The target is reactive intermediate/imine deaminase from unclassified Syntrophobacteraceae, possibly just one domain of it.

Target sequence: MGLVSVQTQRAPAAVGPYSRAIQAGPWLFVSGQIGLQPGAADLVSADFSAQTRQVLANLGAILADSGYALTDVVAVDAFLMDLGRFAVFNEIYAAFFGDHRPARAAVEVKALPKGAQIEIKCVAYRA

Starting nanobody, numbered sequentially along the chain: QVQLVESGGGLVQPGGSLRLSCVASGFTSKTYFLNWFRQAPGKEREFVAGVNAVFGTLYYADSVKGRFTVSRDDAKNTVYLQMNSLKPEDTGVYYCKRIELMDGDSLWGQGTQVTVSS

This is the structural model for those sequences.
């Protein structure tokens, strides 16, 4: 089964030696997203909440363009610069995923690309 | 029964404007993407612009940035495409497509013709 890279204008293009997402059979592996607007070189804002909304919007666009629903998301890894913002992250996250509850990790990290405040990676499965 | 209906197309001179509407009916979810696509004769449909209804995030193809604007009227279940500074290359049938994010279901409208010519 061949691997397929995903293309979309509704999420940032890959800017390095990696794919935006890879589909392997029923699995979709989505590269970590930071709060870049599609086609932009810079973060949408310095604000944590604005970045979190943009990250989730980018993930949603990649999923939709790949033919996956939010309910197909099985695993989410969230990397935050400050876990003191976890409650705010959860509110925005819950607004996006609704009643769907993927397996999730959230950790505090020392740094993220471009000085981002949050990065989120996910995996989806569609049988 | 769910339905998407586009309207507002027509014949316009280069440099002119049109406002397209996509009216949704029968949908109960507020968790969706709504995208505008266009298809020129002999070509495949191409993405033009869209909105993520969850956060109100707007998306534009490079070819229309600065000229087209997406907006919504949630009370009327309508998404608009304001098209300014129209060019002959904007000619085509414009479709709206709605994608229900939670289940992945999607629906196309029937299309509205936009013709930009001298």
């Amino acid at each position: 089964m061949g691997l397929v890279s995903v293309q979309t204008q509704r999420a940032p293009a890959a800017v390095g030696p990696y794919s935006r997402a890879i589909q392997a059979g029923p699995w979709l592996f989505v590269s970590g997203q930071i709060g870049l607007q599609p086609g932009a070189a810079d973060l949408v804002s310095a604000d944590f909440s604005a970045q979190t909304r943009q990250v989730l919007a980018n993930l949603g666009a990649i999923l939709a363009d790949s033919g996956y629903a939010l309910t197909d998301v099985v695993a989410v890894d969230a990397f935050l610069m400050d876990l003191g913002r976890f409650a705010v992250f959860n509110e925005i996250y819950a607004a996006f995923f609704g009643d769907h509850r993927p397996a999730r990790a959230a950790v505090e990290v020392k740094a993220l690309p471009k000085g981002a405040q949050i990065e989120i990676k996910c995996v989806a499965y569609r049988a | 029964q769910v339905q998407l209906v586009e309207s507002g197309g027509g014949l316009v001179q280069p440099g002119g404007s049109l406002r397209l509407s996509c009216v949704a009916s029968g949908f109960t979810s507020k968790t969706y993407f709504l995208n505008w696509f266009r298809q020129a004769p002999g070509k495949e449909r191409e993405f033009v612009a869209g909105v993520n209804a969850v956060f109100g995030t707007l998306y534009y193809a490079d070819s229309v940035k600065g000229r087209f604007t997406v907006s919504r009227d949630d009370a009327k279940n309508t998404v608009y495409l304001q098209m300014n500074s129209l060019k002959p290359e904007d000619t085509g049938v414009y479709y709206c497509k709605r994608i229900e994010l939670m289940d992945g279901d999607s629906l196309w409208g029937q299309g509205t013709q936009v013709t930009v010519s001298s």

Every structure and outcome here is computed, and none is measured.

## Mutant 1: F33P

Should I prioritize F33P when choosing which binders to make?

Prediction: No, binding falls sharply, so the starting design stays the running best. Phe33 in CDR1 lies against the target's helical Gly60, Ala61 and Ala64, and with proline no reliable pose emerges. Such small residues probably need a broad side chain to cover them, and proline may also distort the backbone.

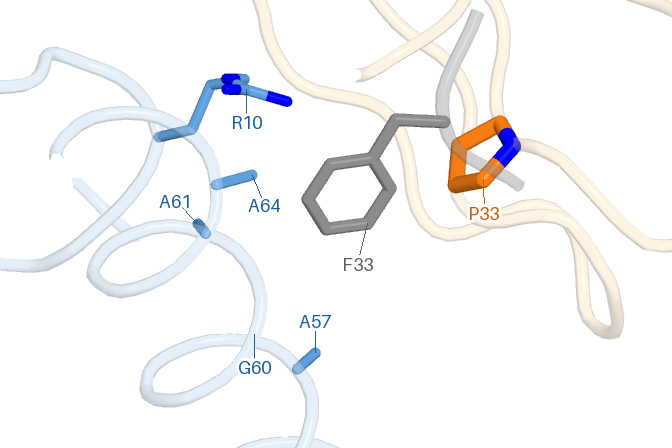
F33P laid onto the earlier pose near target Gly60, Ala61 and Ala64, with the old side chain gray, the new one orange and target residues blue. Here and below, any dashes link polar atoms that lie close in one sampled model; the text counts only contacts that most of the models share.

## Mutant 2: K30R

Would you expect K30R to help this binder engage the target?

Prediction: No, engagement seems unaffected, and Lys30 stays. Neither lysine nor arginine at this CDR1 position makes steady contact with the target, and the swap preserves the positive charge.

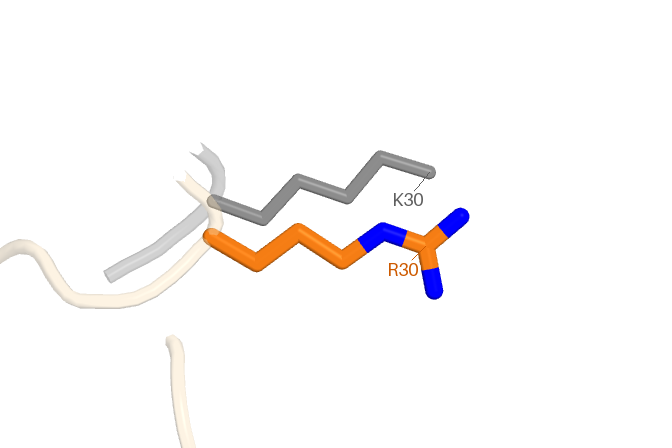
K30R, with no target residue close enough to draw.

## Mutant 3: L101W

Is binding lower or higher after L101W?

Prediction: Lower, and the swap is dropped. Leu101 in CDR3 rests against target Leu70, and their backbones share a hydrogen bond. With tryptophan the pose is uncertain, perhaps because the large ring cannot fit while the backbones stay paired.

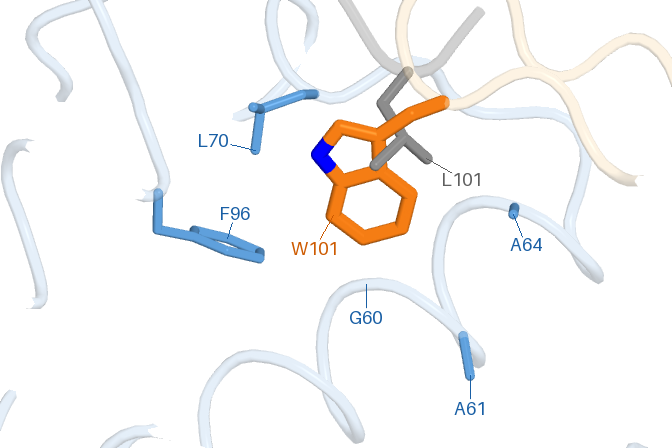
L101W near target Ala64, Leu70 and Phe96.

## Mutant 4: N35Q

Does N35Q reduce how well the binder holds onto the target?

Prediction: No, the hold is about the same, and Asn35 stays. Either amide at this CDR1 position leans on target Arg10. Binder Met102 gains a backbone-to-backbone hydrogen bond with target Thr71, while framework Phe47 loses target Gln9.

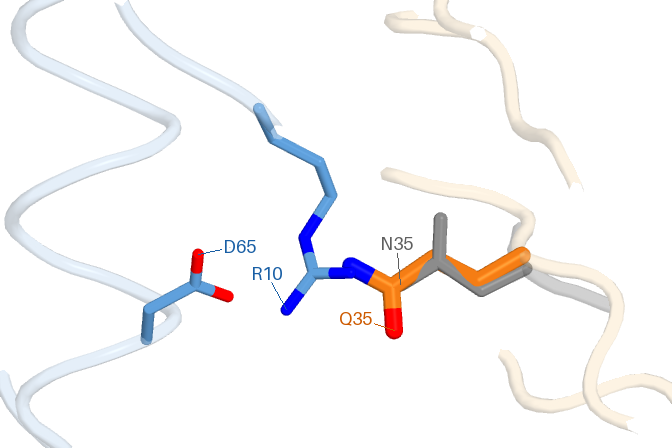
N35Q near target Arg10 and Asp65.

## Mutant 5: I99W

Does I99W deserve priority?

Prediction: No, binding falls, so Ile99 stays. This CDR3 residue touches Ala64 on the target's helix, whereas the tryptophan mutant has no dependable pose. The space may suit a compact hydrophobic group better than a wide ring.

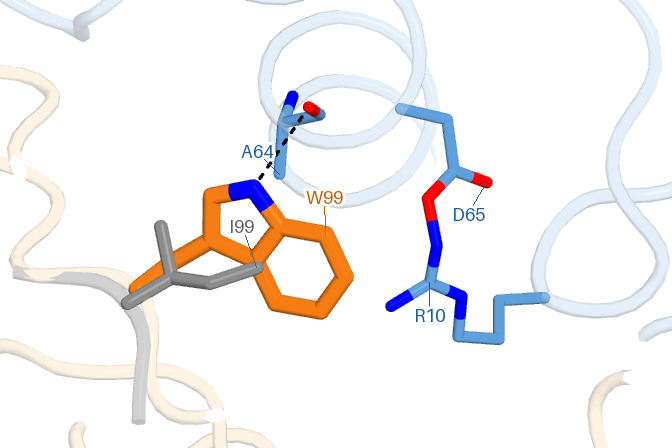
I99W near target Arg10, Ala64 and Asp65.

## Mutant 6: F33V+L101W

Would you expect F33V+L101W to help engagement?

Prediction: No, it should hinder it severely, and neither swap is kept. The swaps alter the binder's contacts with target Gly60, Ala61, Ala64 and Leu70, and no clear pose remains. L101W alone costs less, which suggests that shrinking Phe33 adds to the damage.

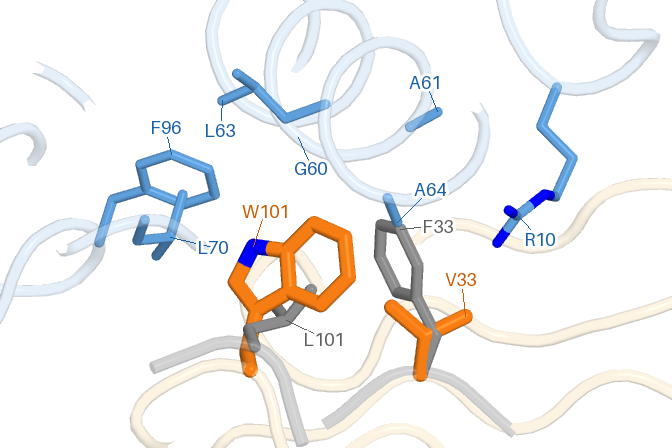
F33V+L101W laid onto the earlier pose near target Gly60, Ala61, Ala64 and Leu70.

## Mutant 7: F55I+Y59V

Is binding lower or higher after F55I+Y59V?

Prediction: Much lower, and both swaps are dropped. In CDR2, Phe55 nestles among target Arg53, Leu56, Ile92 and Phe96, while Tyr59 meets target Arg10 and Pro38. The mutant cannot be placed reliably. Smaller branched side chains probably cover less surface than the rings, though the blame cannot be divided.

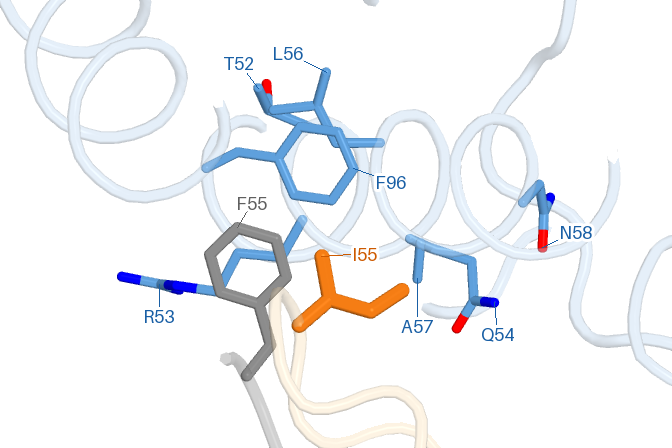
F55I, from the double mutant laid onto the earlier pose, near target Arg53, Leu56 and Phe96.

## Mutant 8: L101A

Does L101A loosen the binder's hold?

Prediction: Yes, the hold is reduced, so Leu101 stays. Alanine could still offer its backbone to target Leu70, but it lacks leucine's hydrophobic reach, and the pose becomes doubtful. With tryptophan also unfavorable, this position seems to need a particular size.

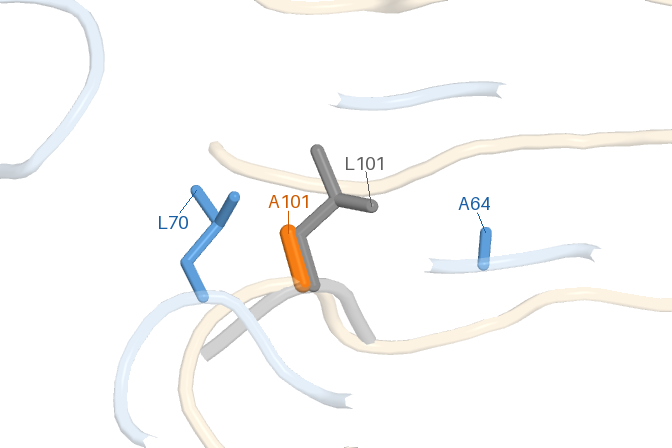
L101A near target Ala64 and Leu70.

## Mutant 9: N35Q+L101I

Should I prioritize N35Q+L101I?

Prediction: No, binding falls steeply, and the pair is discarded. No trustworthy pose preserves the old contacts with target Arg10 and Leu70. N35Q alone is neutral, so suspicion falls on L101I or the combination. Isoleucine branches nearer the backbone than leucine and may disturb the pairing with target Leu70.

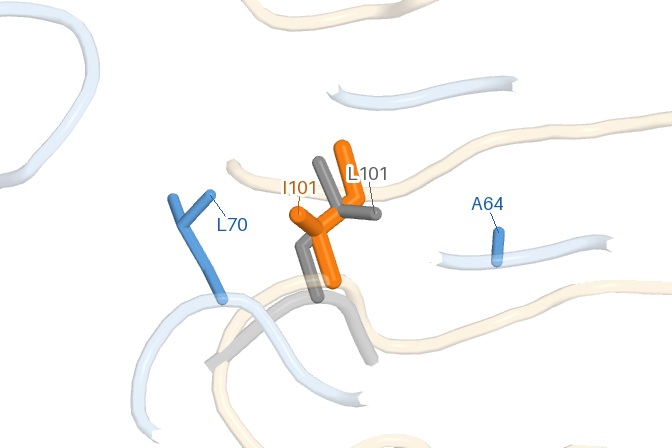
L101I, from the double mutant, near target Ala64 and Leu70.

## Mutant 10: F55H+M102W

Would you expect F55H+M102W to help the binder engage?

Prediction: No, it should hinder it greatly, and neither swap is kept. Phe55 occupies a largely hydrophobic patch, while Met102 in CDR3 touches target Leu70 and hydrogen-bonds through its backbone to target Thr71. The mutant's pose is unresolved. Histidine may be too polar, tryptophan too bulky, or both.

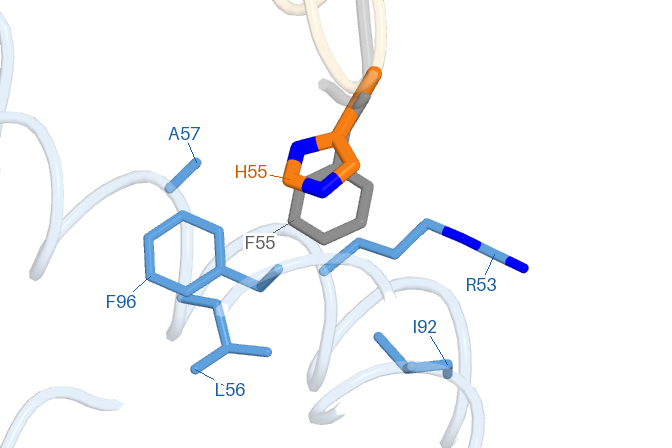
F55H, from the double mutant laid onto the earlier pose, near target Arg53, Leu56, Ile92 and Phe96.

## Mutant 11: M102Y

Is binding lower or higher after M102Y?

Prediction: Lower, so the swap is dropped. Methionine fits beside target Leu70 and Thr71, but tyrosine yields no convincing pose. A rigid ring may be harder to accommodate here than an aliphatic chain.

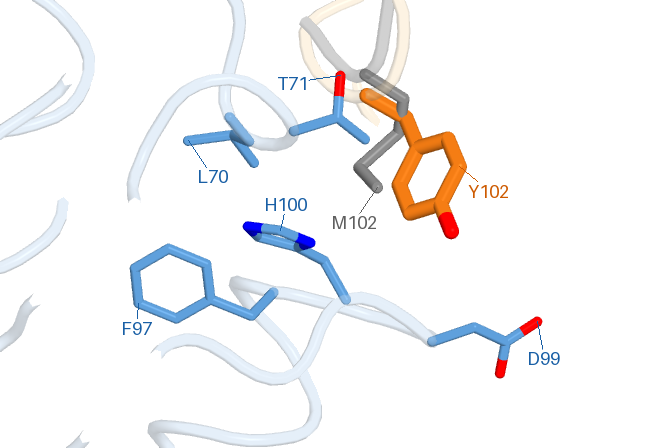
M102Y near target Leu70, Thr71 and Phe97.

## Mutant 12: F55E

Does F55E weaken the binder's hold?

Prediction: Yes, the hold is reduced, and Phe55 stays. The pose turns uncertain with glutamate. Although target Arg53 offers an opposite charge, placing a carboxylate against target Leu56, Ile92 and Phe96 probably costs more than a salt bridge could repay.

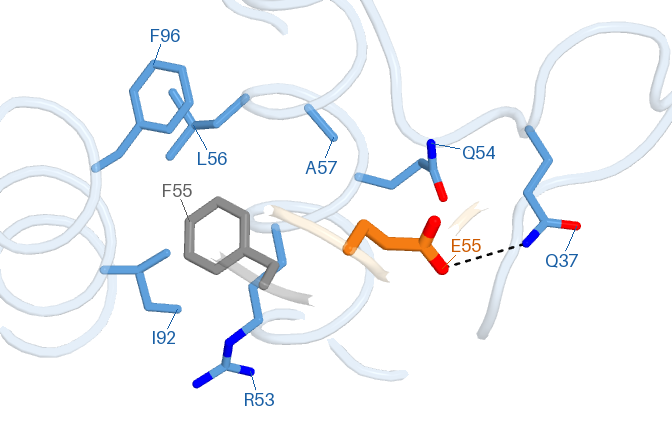
F55E near target Arg53, Leu56, Ile92 and Phe96.

## Mutant 13: D103N

Is D103N worth prioritizing?

Prediction: Not particularly, since binding is essentially unchanged, and Asp103 stays. This CDR3 residue only grazes target Ala69, and asparagine also brushes target Thr71. Binder Met102 gains a backbone-to-backbone bond with that threonine, to no evident benefit. The charge at this edge seems to matter little.

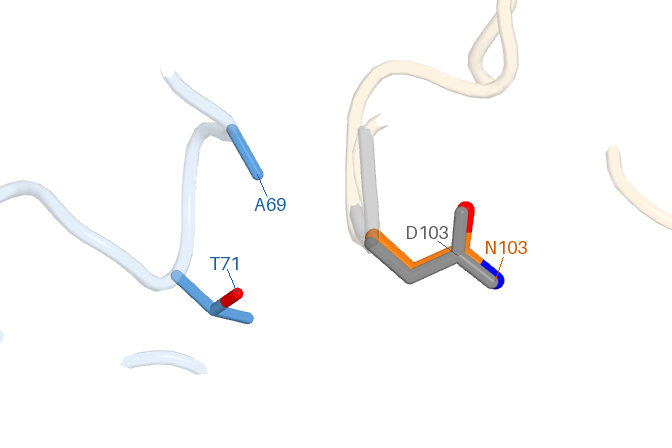
D103N near target Ala69 and Thr71.

## Mutant 14: T57I

Would you expect T57I to help engagement?

Prediction: Yes, it should help greatly, and this mutant becomes the running best. Thr57 in CDR2 touches target Ala57, whereas isoleucine lies against Arg53 and Gln54 on the same target helix. Those polar residues have hydrocarbon stems, which the longer, nonpolar isoleucine plausibly covers better.

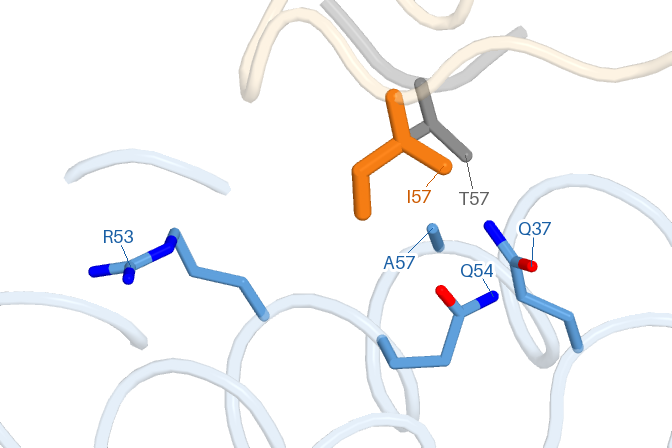
T57I near target Arg53, Gln54 and Ala57.

## Mutant 15: N52F+M102L

With T57I in place, is binding lower or higher after N52F+M102L?

Prediction: Higher, and both swaps join the running best. Asn52 in CDR2 only skims target Ala57 and Phe96, while phenylalanine sits firmly against both. Leu102 keeps methionine's contact with target Leu70 and a backbone hydrogen bond to target Thr71, though the backbone-to-backbone bond there is lost.

Elsewhere, binder Val54 gains target Ala95, and binder Leu101 gains target Gly60 and Phe96. The binder's Phe33, Asn35 and Phe47 lose target Ala64, Arg10 and Gln9, respectively. Fuller hydrophobic burial around target Phe96 could explain the improvement, but neither swap is tested alone.

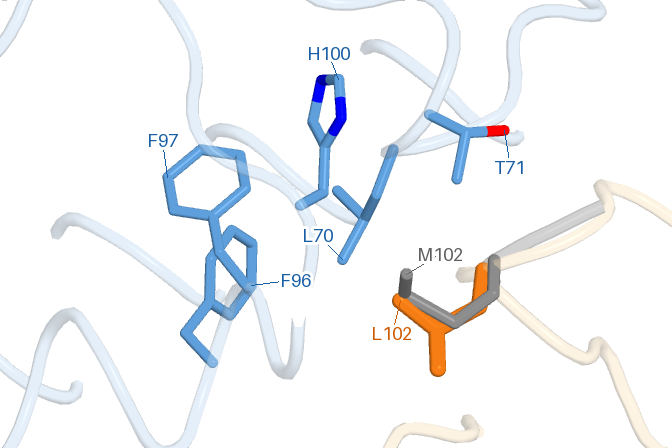
M102L, from the double mutant, near target Leu70, Thr71 and Phe96.

## Mutant 16: L101N

Does L101N reduce the hold of the running best?

Prediction: Yes, drastically, so Leu101 stays. Leucine contacts target Gly60, Leu70 and Phe96 and pairs its backbone with that of Leu70. With asparagine the binder shifts, and the new residue merely grazes target Arg10. Binder Val54 loses target Ala95, and binder Leu58 loses its backbone hydrogen bond to target Gln37. A polar amide seems unable to anchor in this hydrophobic site.

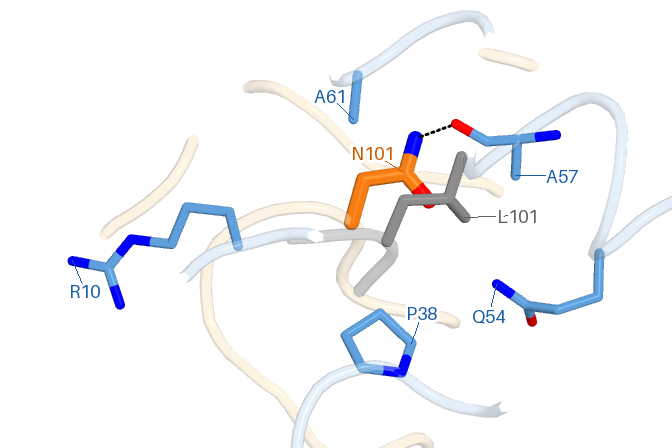
L101N, with the old binder laid onto the new pose, near target Arg10, Pro38 and Ala61.

## Mutant 17: I57Y

Should I prioritize I57Y?

Prediction: No, binding drops sharply, so binder Ile57 stays. Isoleucine fits against target Arg53 and Gln54, but tyrosine leaves no credible pose. The site appears to reward a modest step up from threonine without having room for a long ring.

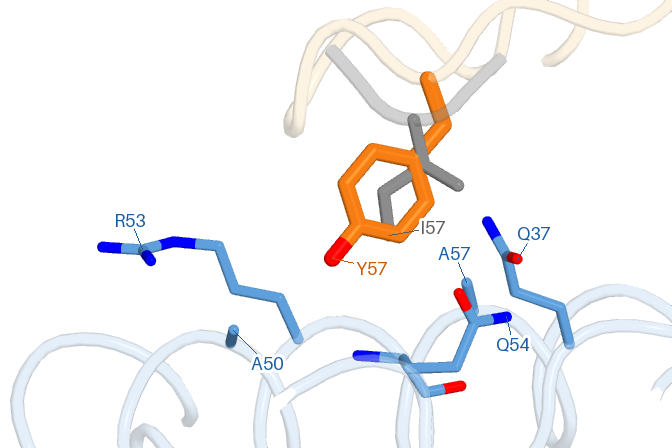
I57Y near target Gln37, Arg53 and Gln54.

## Mutant 18: V54Y+G104I

Would you expect V54Y+G104I to help engagement?

Prediction: No, it should hinder it considerably, and neither swap is kept. In CDR2, Tyr54 touches target Ala95 as valine does. In CDR3, Gly104 only brushes target Ala69, whereas isoleucine presses against target Gly67, Tyr68 and Ala69. Binder Leu101, however, loses target Phe96. These contacts do not clearly explain so large a loss or show which swap causes it.

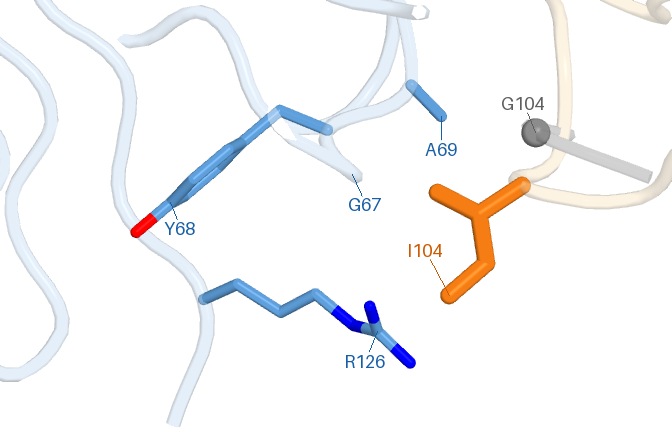
G104I, from the double mutant, near target Gly67, Tyr68 and Ala69.

## What this target wants

The best design overall is N52F+T57I+M102L. It is predicted to bind far better than the start, and its interface is modelled with confidence.

Final sequence: QVQLVESGGGLVQPGGSLRLSCVASGFTSKTYFLNWFRQAPGKEREFVAGVFAVFGILYYADSVKGRFTVSRDDAKNTVYLQMNSLKPEDTGVYYCKRIELLDGDSLWGQGTQVTVSS

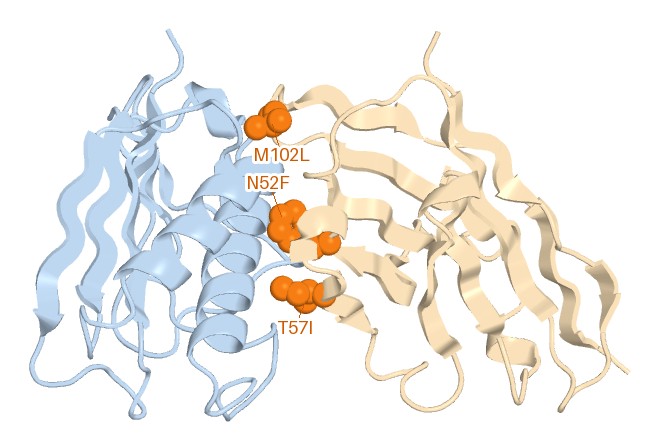
The final complex, with the target pale blue, the binder pale orange and the side chains that differ from the start as orange spheres.

The predictions favor closely fitted hydrophobic side chains on the target's helices. In CDR2, they favor Phe55 among target Arg53, Leu56, Ile92 and Phe96, with Phe52 against target Ala57 and Phe96. Binder position 57 prefers a medium, nonpolar isoleucine against target Arg53 and Gln54. Around these, binder Val54 meets target Ala95, the binder's Leu58 backbone bonds to target Gln37, and binder Tyr59 touches target Pro38 and hydrogen-bonds to target Gln54.

In CDR1, the favored design keeps the Phe33 ring over target Gly60 and Ala61. In CDR3, it has leucines at 101 and 102, whose backbones bond to target Leu70 and Thr71. Position 101 looks especially exacting, since every replacement tried, alone or paired, lowers predicted binding.

The predictions argue against large rings at binder positions 57, 99, 101 and 102, a negative charge at 55, proline at 33, and a small or polar residue at 101. Conservative swaps at binder positions 30, 35 and 103 make little predicted difference.